# Nanobody variants against a bacterial cytotoxin

The target is a bacterial cytotoxin, or possibly one domain of it. The site spans a strand near its amino terminus and neighbouring helices, mixing hydrophobic and charged side chains.

Target sequence: MPKIEFSEHFLKLYDRLPAVIQDKVRKQIRLLAENPHHPSLQTKPIQGARGIYEARVDQNYRMTYERREDDTLLLRVVAQHDQAIKNP

Starting nanobody: EVQLVESGGGLVQPGGSLTLSCAASGFTVSSYLFAWYRQAPGKKRELVAYILTSGKGSYMKSVKGRFTISRDNAKNSVYLQMNSLRAEDTAVYYCAAIRTSSIEKYWGQGTLVTVSS

The two are predicted to dock like this:
């Protein structure tokens, strides 16, 4: 099971999310911790951002993460889709 | 059950130092990242510093070089060493434990830090 860590930026963005989105993010982080390939996550690499992946939160929101060599997933951004992909 | 108790707050002069402590119970601190937040009167609670499960600390820009976060897993405790304190650091400081598998947060009750002449 991968180890999950959070950047300062992720924590600040998460704290500003509506409560309903925070709940969805918590559920998706649990799935990511159990299996990064879970179908609900729809994980995929981000073009133009080497080593950075996106995962789905819901229809409108995404989170991004970096896969580290020690099997740690570092959560970087959570935001609406266009913002998350533009600045992963 | 997860419980966090902060201590070490008080009144201090500008330029002074304080050490805040956060005693954790009901879990092993090595399974959590920990953060210190603060809330000044009339302001939103803001992240000050956090410490990863690996022991690496991170800090907001205004406290970098002045504050140091550390953890003592044997004592289930987390510390915030605050040096070169300024009036703008006056706030209630909260310890938070963050379960990495879900980002679920647990909060202490807070400890007041007042920096005043």
């Amino acid at each position: 099971m991968p180890k999950i860590e959070f950047s300062e930026h992720f924590l600040k963005l998460y704290d500003r999310l509506p409560a309903v989105i925070q709940d969805k993010v918590r559920k998706q982080i649990r799935l990511l911790a159990e299996n990064p390939h879970h179908p609900s996550l729809q994980t995929k690499p981000i073009q133009g951002a080497r080593g950075i992946y996106e995962a789905r939160v819901d229809q409108n929101y995404r989170m991004t993460y970096e896969r580290r060599e020690d099997d740690t997933l570092l959560l970087r951004v959570v935001a609406q889709h266009d913002q998350a992909i533009k600045n992963p | 059950e997860v419980q966090l108790v902060e201590s070490g707050g008080g009144l201090v002069q500008p330029g002074g130092s304080l050490t805040l402590s956060c005693a954790a119970s009901g879990f092993t601190v090595s399974s959590y990242l920990f953060a210190w937040y603060r809330q000044a009167p009339g302001k939103k609670r803001e992240l000050v510093a956090y410490i990863l499960t690996s022991g690496k600390g991170s800090y907001m820009k205004s406290v970098k070089g002045r504050f140091t976060i550390s953890r003592d897993n044997a004592k289930n405790s987390v510390y915030l060493q605050m040096n070169s304190l300024r009036a703008e650091d006056t706030a209630v400081y909260y310890c938070a434990a963050i379960r990495t598998s879900s980002i679920e947060k647990y909060w202490g009750q807070g400890t007041l830090v007042t920096v005043s002449s």

All structures and binding outcomes here are computed predictions, not measurements. Residues are numbered sequentially along each chain, without an antibody numbering scheme. Each mutant is compared with the incumbent, the best design so far.

## Tyrosine in place of Ser102

The binder's Ser102, in CDR3, rests against target Arg30. With tyrosine there, the predicted effect is negative. The mutant has no reliable pose, so crowding by the ring is only a possible cause.

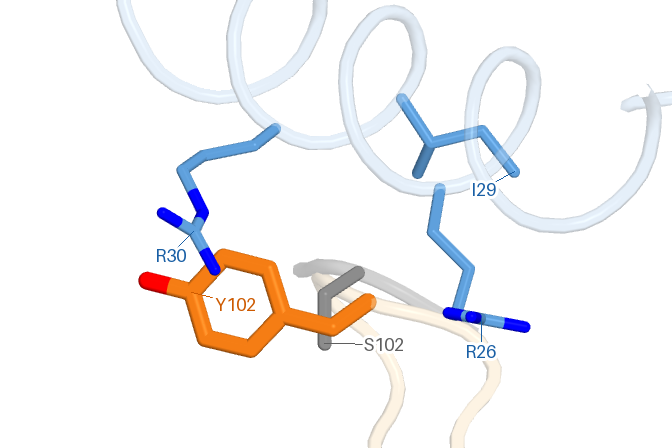
Tyrosine (orange) in place of Ser102 (gray), with target Arg26, Ile29 and Arg30 (blue). Each close-up shows one of several predicted models, with close polar atoms joined by dashes; the text goes by what most predictions agree on, which may be fewer bonds.

## Methionine in place of Thr100

Thr100 of CDR3 contacts target Phe6. Swapping it for methionine is expected to hurt. The new contacts are uncertain, but a longer side chain without a hydroxyl may suit this spot less well.

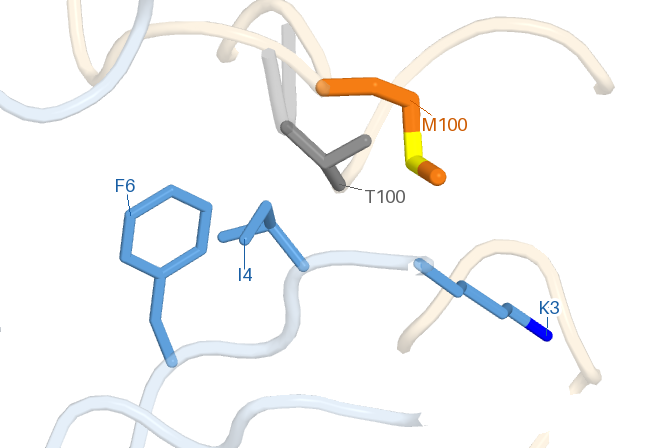
Methionine in place of Thr100, with target Lys3, Ile4 and Phe6.

## Leucine in place of Thr100

Leucine replaces the same threonine beside target Phe6. Predicted binding is reduced. No dependable geometry emerges, though added hydrophobic bulk appears to be a poor trade for threonine.

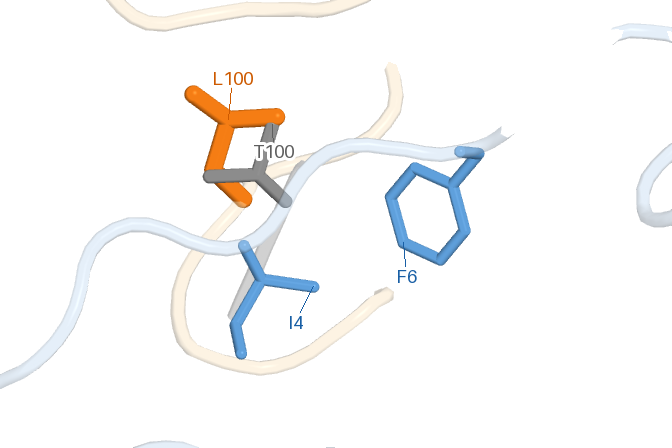
Leucine in place of Thr100, with target Ile4 and Phe6.

## Tryptophan in place of Ile103

In CDR3, Ile103 lies against target Phe6, Phe10, Tyr14, Arg26 and Ile29. The modelled interface deteriorates with tryptophan. Its placement is unresolved, and the indole may be too large despite the aromatic surroundings.

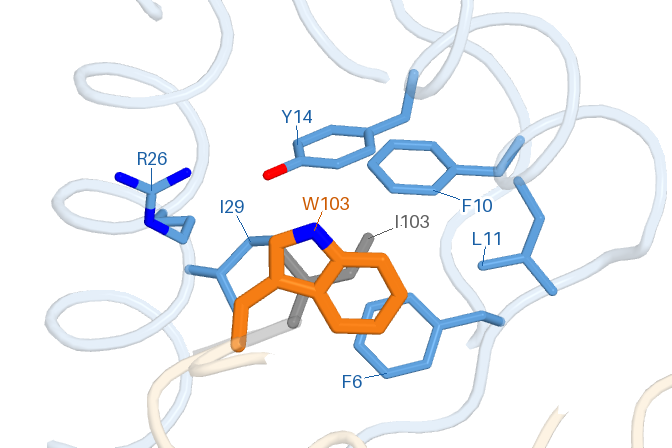
Tryptophan in place of Ile103, with target Phe6, Phe10, Tyr14, Arg26 and Ile29.

## Histidine in place of Ser101

Ser101 of CDR3 shares a backbone-to-backbone hydrogen bond with target Arg30. Histidine leaves predicted binding essentially unchanged and is not kept. The pose is uncertain, but a position that interacts through its backbone may depend little on its side chain.

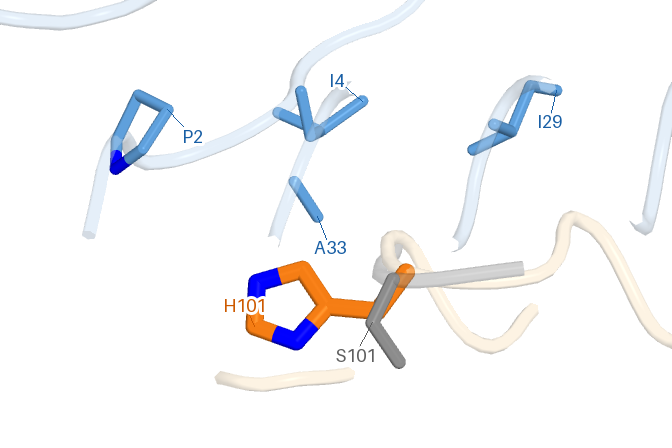
Histidine in place of Ser101, with target Pro2, Ile4, Ile29 and Ala33.

## Arginine in place of Ser54

Ser54, in CDR2, only grazes target Lys3. The predicted effect of arginine is negative. Repulsion between positive charges is plausible, although there is no trustworthy pose to support it.

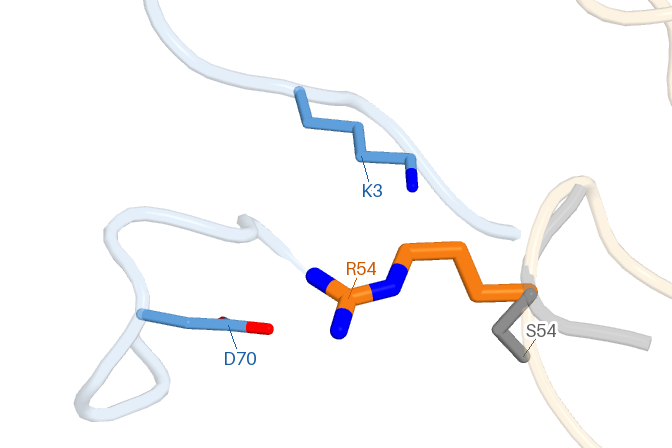
Arginine in place of Ser54, overlaid on the incumbent's pose, with target Lys3 and Asp70.

## Phenylalanine in place of Ser102

Phenylalanine replaces the CDR3 serine that touches target Arg30. This swap is expected to hurt. Its contacts cannot be assigned, but the similar result with tyrosine suggests that a large ring fits poorly.

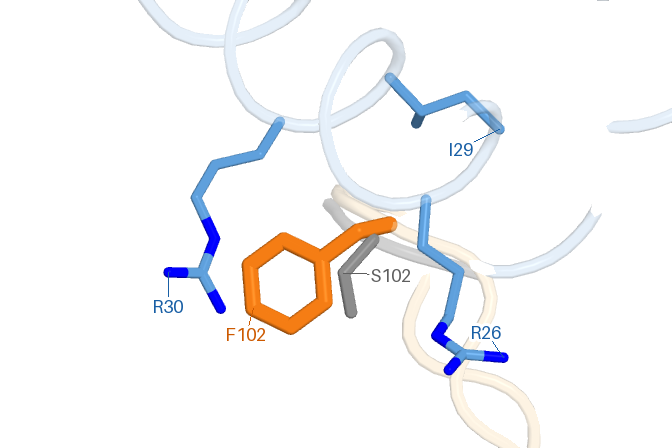
Phenylalanine in place of Ser102, with target Arg26, Ile29 and Arg30.

## Valine in place of Thr100

Valine keeps the branched shape of the threonine next to target Phe6, exchanging its hydroxyl for a methyl. The modelled interface deteriorates. The pose is unsettled, but all three replacements lack the hydroxyl, which suggests that this group matters.

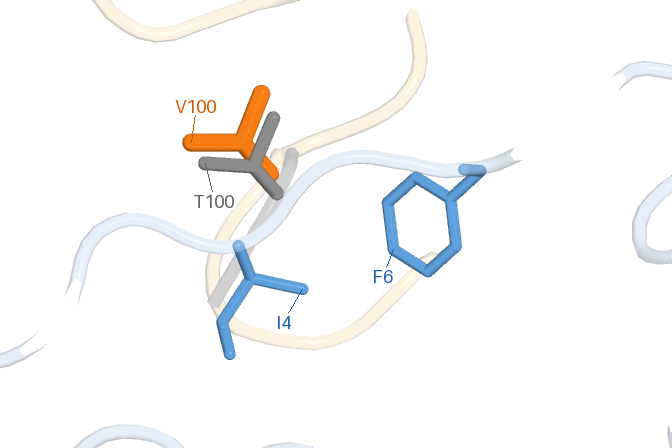
Valine in place of Thr100, with target Ile4 and Phe6.

## Glycine in place of Ile103

Glycine removes the CDR3 side chain that meets target Phe6, Phe10, Tyr14, Arg26 and Ile29. Predicted binding is greatly improved, and this mutant replaces the starting design as the incumbent.

The Gly103 backbone hydrogen-bonds to target Tyr14. Binder Tyr37, Leu47 and Ile98 gain packing against target Asp15, Lys12 and Phe6, respectively. Leu47 leaves target Glu8, and binder Ser101 loses its backbone bond to target Arg30. Removing bulk probably lets the loop settle differently, an interpretation that also fits the tryptophan result.

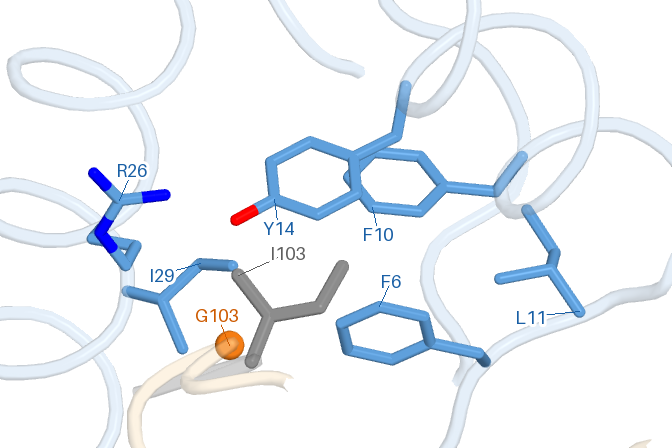
Glycine in place of Ile103, with target Phe6, Phe10, Tyr14, Arg26 and Ile29.

## Glycine in place of Ser102

In the new incumbent, Ser102 still leans on target Arg30. A second glycine here has a strongly negative predicted effect. No convincing pose results; lost packing or an overly flexible loop could be responsible.

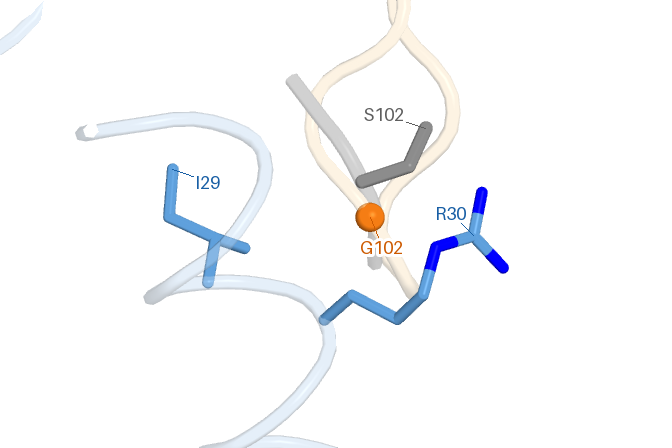
Glycine in place of Ser102, with target Ile29 and Arg30.

## Tryptophan in place of Glu104

Glu104 of CDR3 forms a salt bridge with target Arg26. With tryptophan, predicted binding is sharply reduced. The arrangement is unclear, but a bulky neutral ring cannot preserve the charge pair, which may explain the loss.

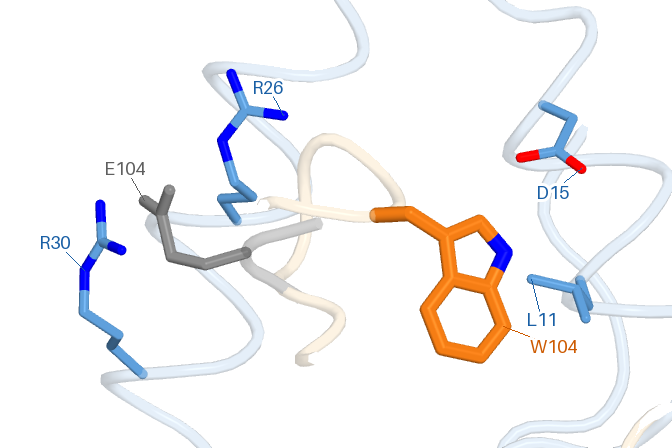
Tryptophan in place of Glu104, overlaid on the incumbent's pose, with target Leu11, Asp15, Arg26 and Arg30.

## Arginine in place of Tyr50

Tyr50, in CDR2, sits against target Glu8 and hydrogen-bonds to its backbone. Arginine is expected to hurt considerably. Its contacts remain unknown, but the tyrosine's shape and hydroxyl seem more useful than a positive charge near this glutamate.

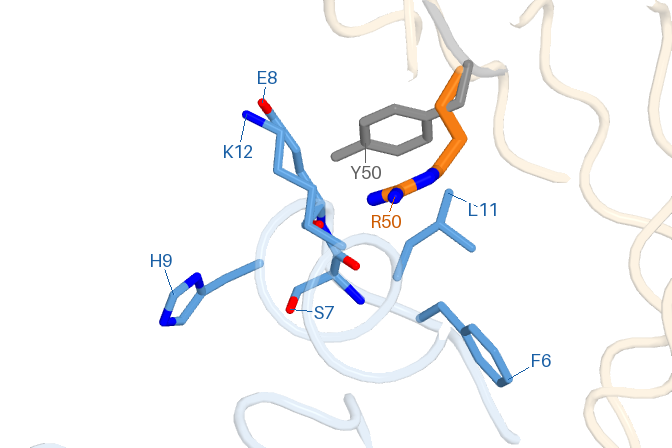
Arginine in place of Tyr50, overlaid on the incumbent's pose, with target residues including Glu8, Leu11 and Lys12.

## Alanine in place of Ser102

Alanine removes only the hydroxyl from the serine beside target Arg30. The modelled interface deteriorates markedly, with no well-defined pose. Since larger and smaller replacements both fare worse, a small polar residue seems preferred, though serine's packing contact alone does not explain why.

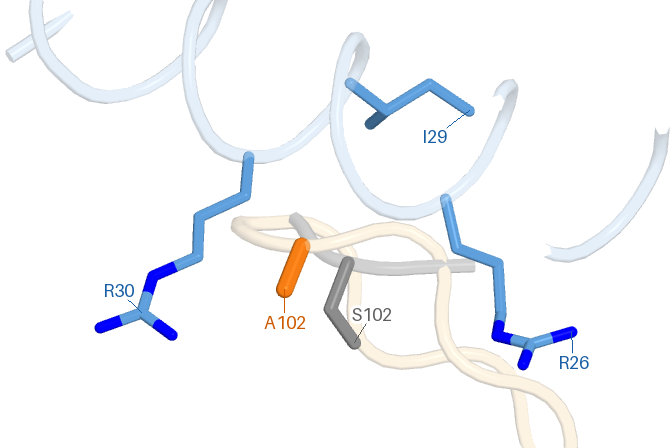
Alanine in place of Ser102, with target Arg26, Ile29 and Arg30.

## Aspartate in place of Leu52

Leu52 of CDR2 touches target Glu5. The predicted effect of aspartate is positive, and the swap joins Gly103 in the incumbent.

Asp52 still contacts Glu5, bringing like charges close, which is normally unfavorable. Its neighbour Thr53, however, gains packing and a backbone hydrogen bond with that glutamate. The smaller side chain may allow a closer fit that outweighs the repulsion.

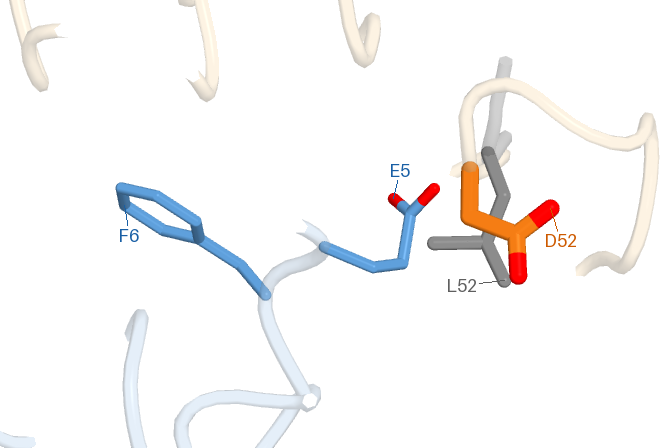
Aspartate in place of Leu52, with target Glu5 and Phe6.

## Aspartate in place of Tyr59

Tyr59, in CDR2, makes only marginal contact with target Glu8. Aspartate is expected to help and is carried forward.

Asp59 has no persistent target contact. Binder Met60 now meets target Glu8, while binder Ile98 loses contact with target Leu11. The benefit may be indirect, and these contacts do not fully account for it.

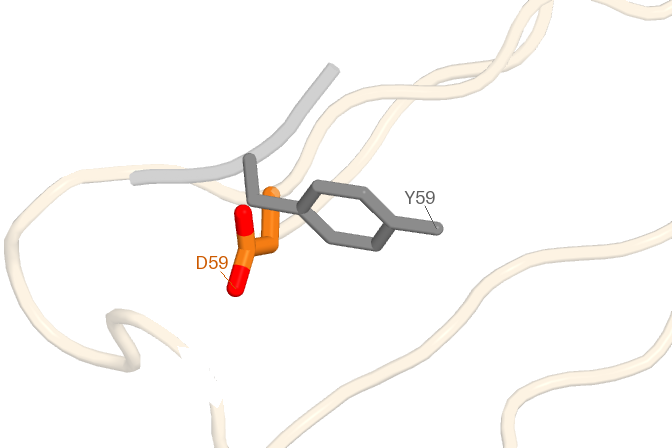
Aspartate in place of Tyr59, with no target residue near enough to be drawn.

## Methionine in place of Thr53

Thr53 of CDR2 hydrogen-bonds to target Lys3 and Glu5, and also engages Glu5 through packing and a backbone bond. Predicted binding is greatly reduced with methionine, so the incumbent stands.

The binder shifts, placing Met53 against target Asp15. Binder Tyr50 loses its bond to the target's Glu8 backbone, and Asp52 no longer rests on target Glu5. Threonine's polar contacts probably help hold CDR2 in position.

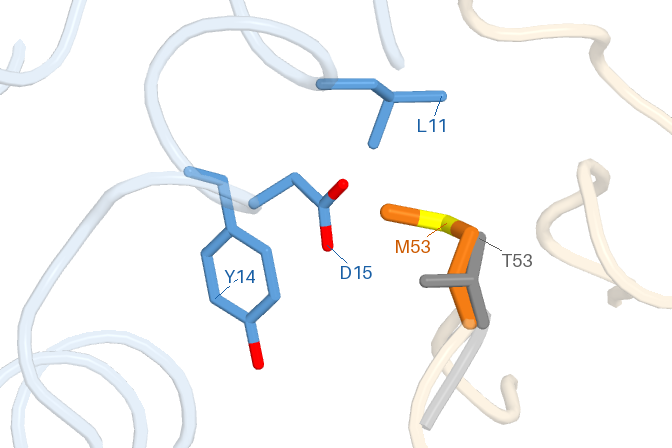
Methionine in place of Thr53, with the previous binder overlaid on the new pose beside target Leu11, Tyr14 and Asp15.

## The best design and what the target favors

The best design carries Asp52, Asp59 and Gly103. Its interface is confidently modelled, and its predicted binding is greatly improved over the start.

Final sequence: EVQLVESGGGLVQPGGSLTLSCAASGFTVSSYLFAWYRQAPGKKRELVAYIDTSGKGSDMKSVKGRFTISRDNAKNSVYLQMNSLRAEDTAVYYCAAIRTSSGEKYWGQGTLVTVSS

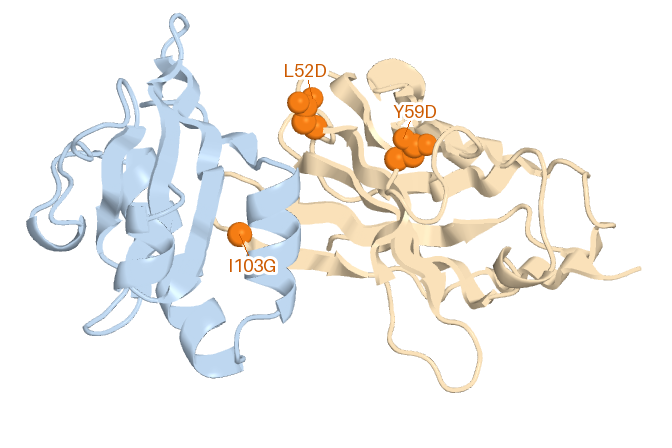
The final complex, with the target pale blue, the binder pale orange and side chains that differ from the start as orange spheres.

In CDR3, the predictions favor glycine at 103, whose backbone bonds to target Tyr14, and serine at 102 against target Arg30. They favor threonine at 100, which in the final model bonds to the backbone of target Ile4 and joins binder Leu33 and Ile98 around target Phe6. Glutamate is preferred to tryptophan at 104.

In CDR2, they favor the hydroxyl-bearing Tyr50 at target Glu8 and Thr53 at target Lys3 and Glu5, together with aspartates at 52 and 59. Other contacts are not tested by swaps: binder Tyr37 and Lys105 make polar contacts with target Asp15, Leu47 lies against target Leu11 and Lys12, and Met60 meets target Glu8.

The predictions argue against bulk at 103, hydrophobic replacements for either threonine, arginine at 50 or 54, and either enlarging Ser102 to an aromatic or removing its hydroxyl. Overall, they favor a compact CDR3 tip and well-placed hydrogen bonds over added side-chain bulk.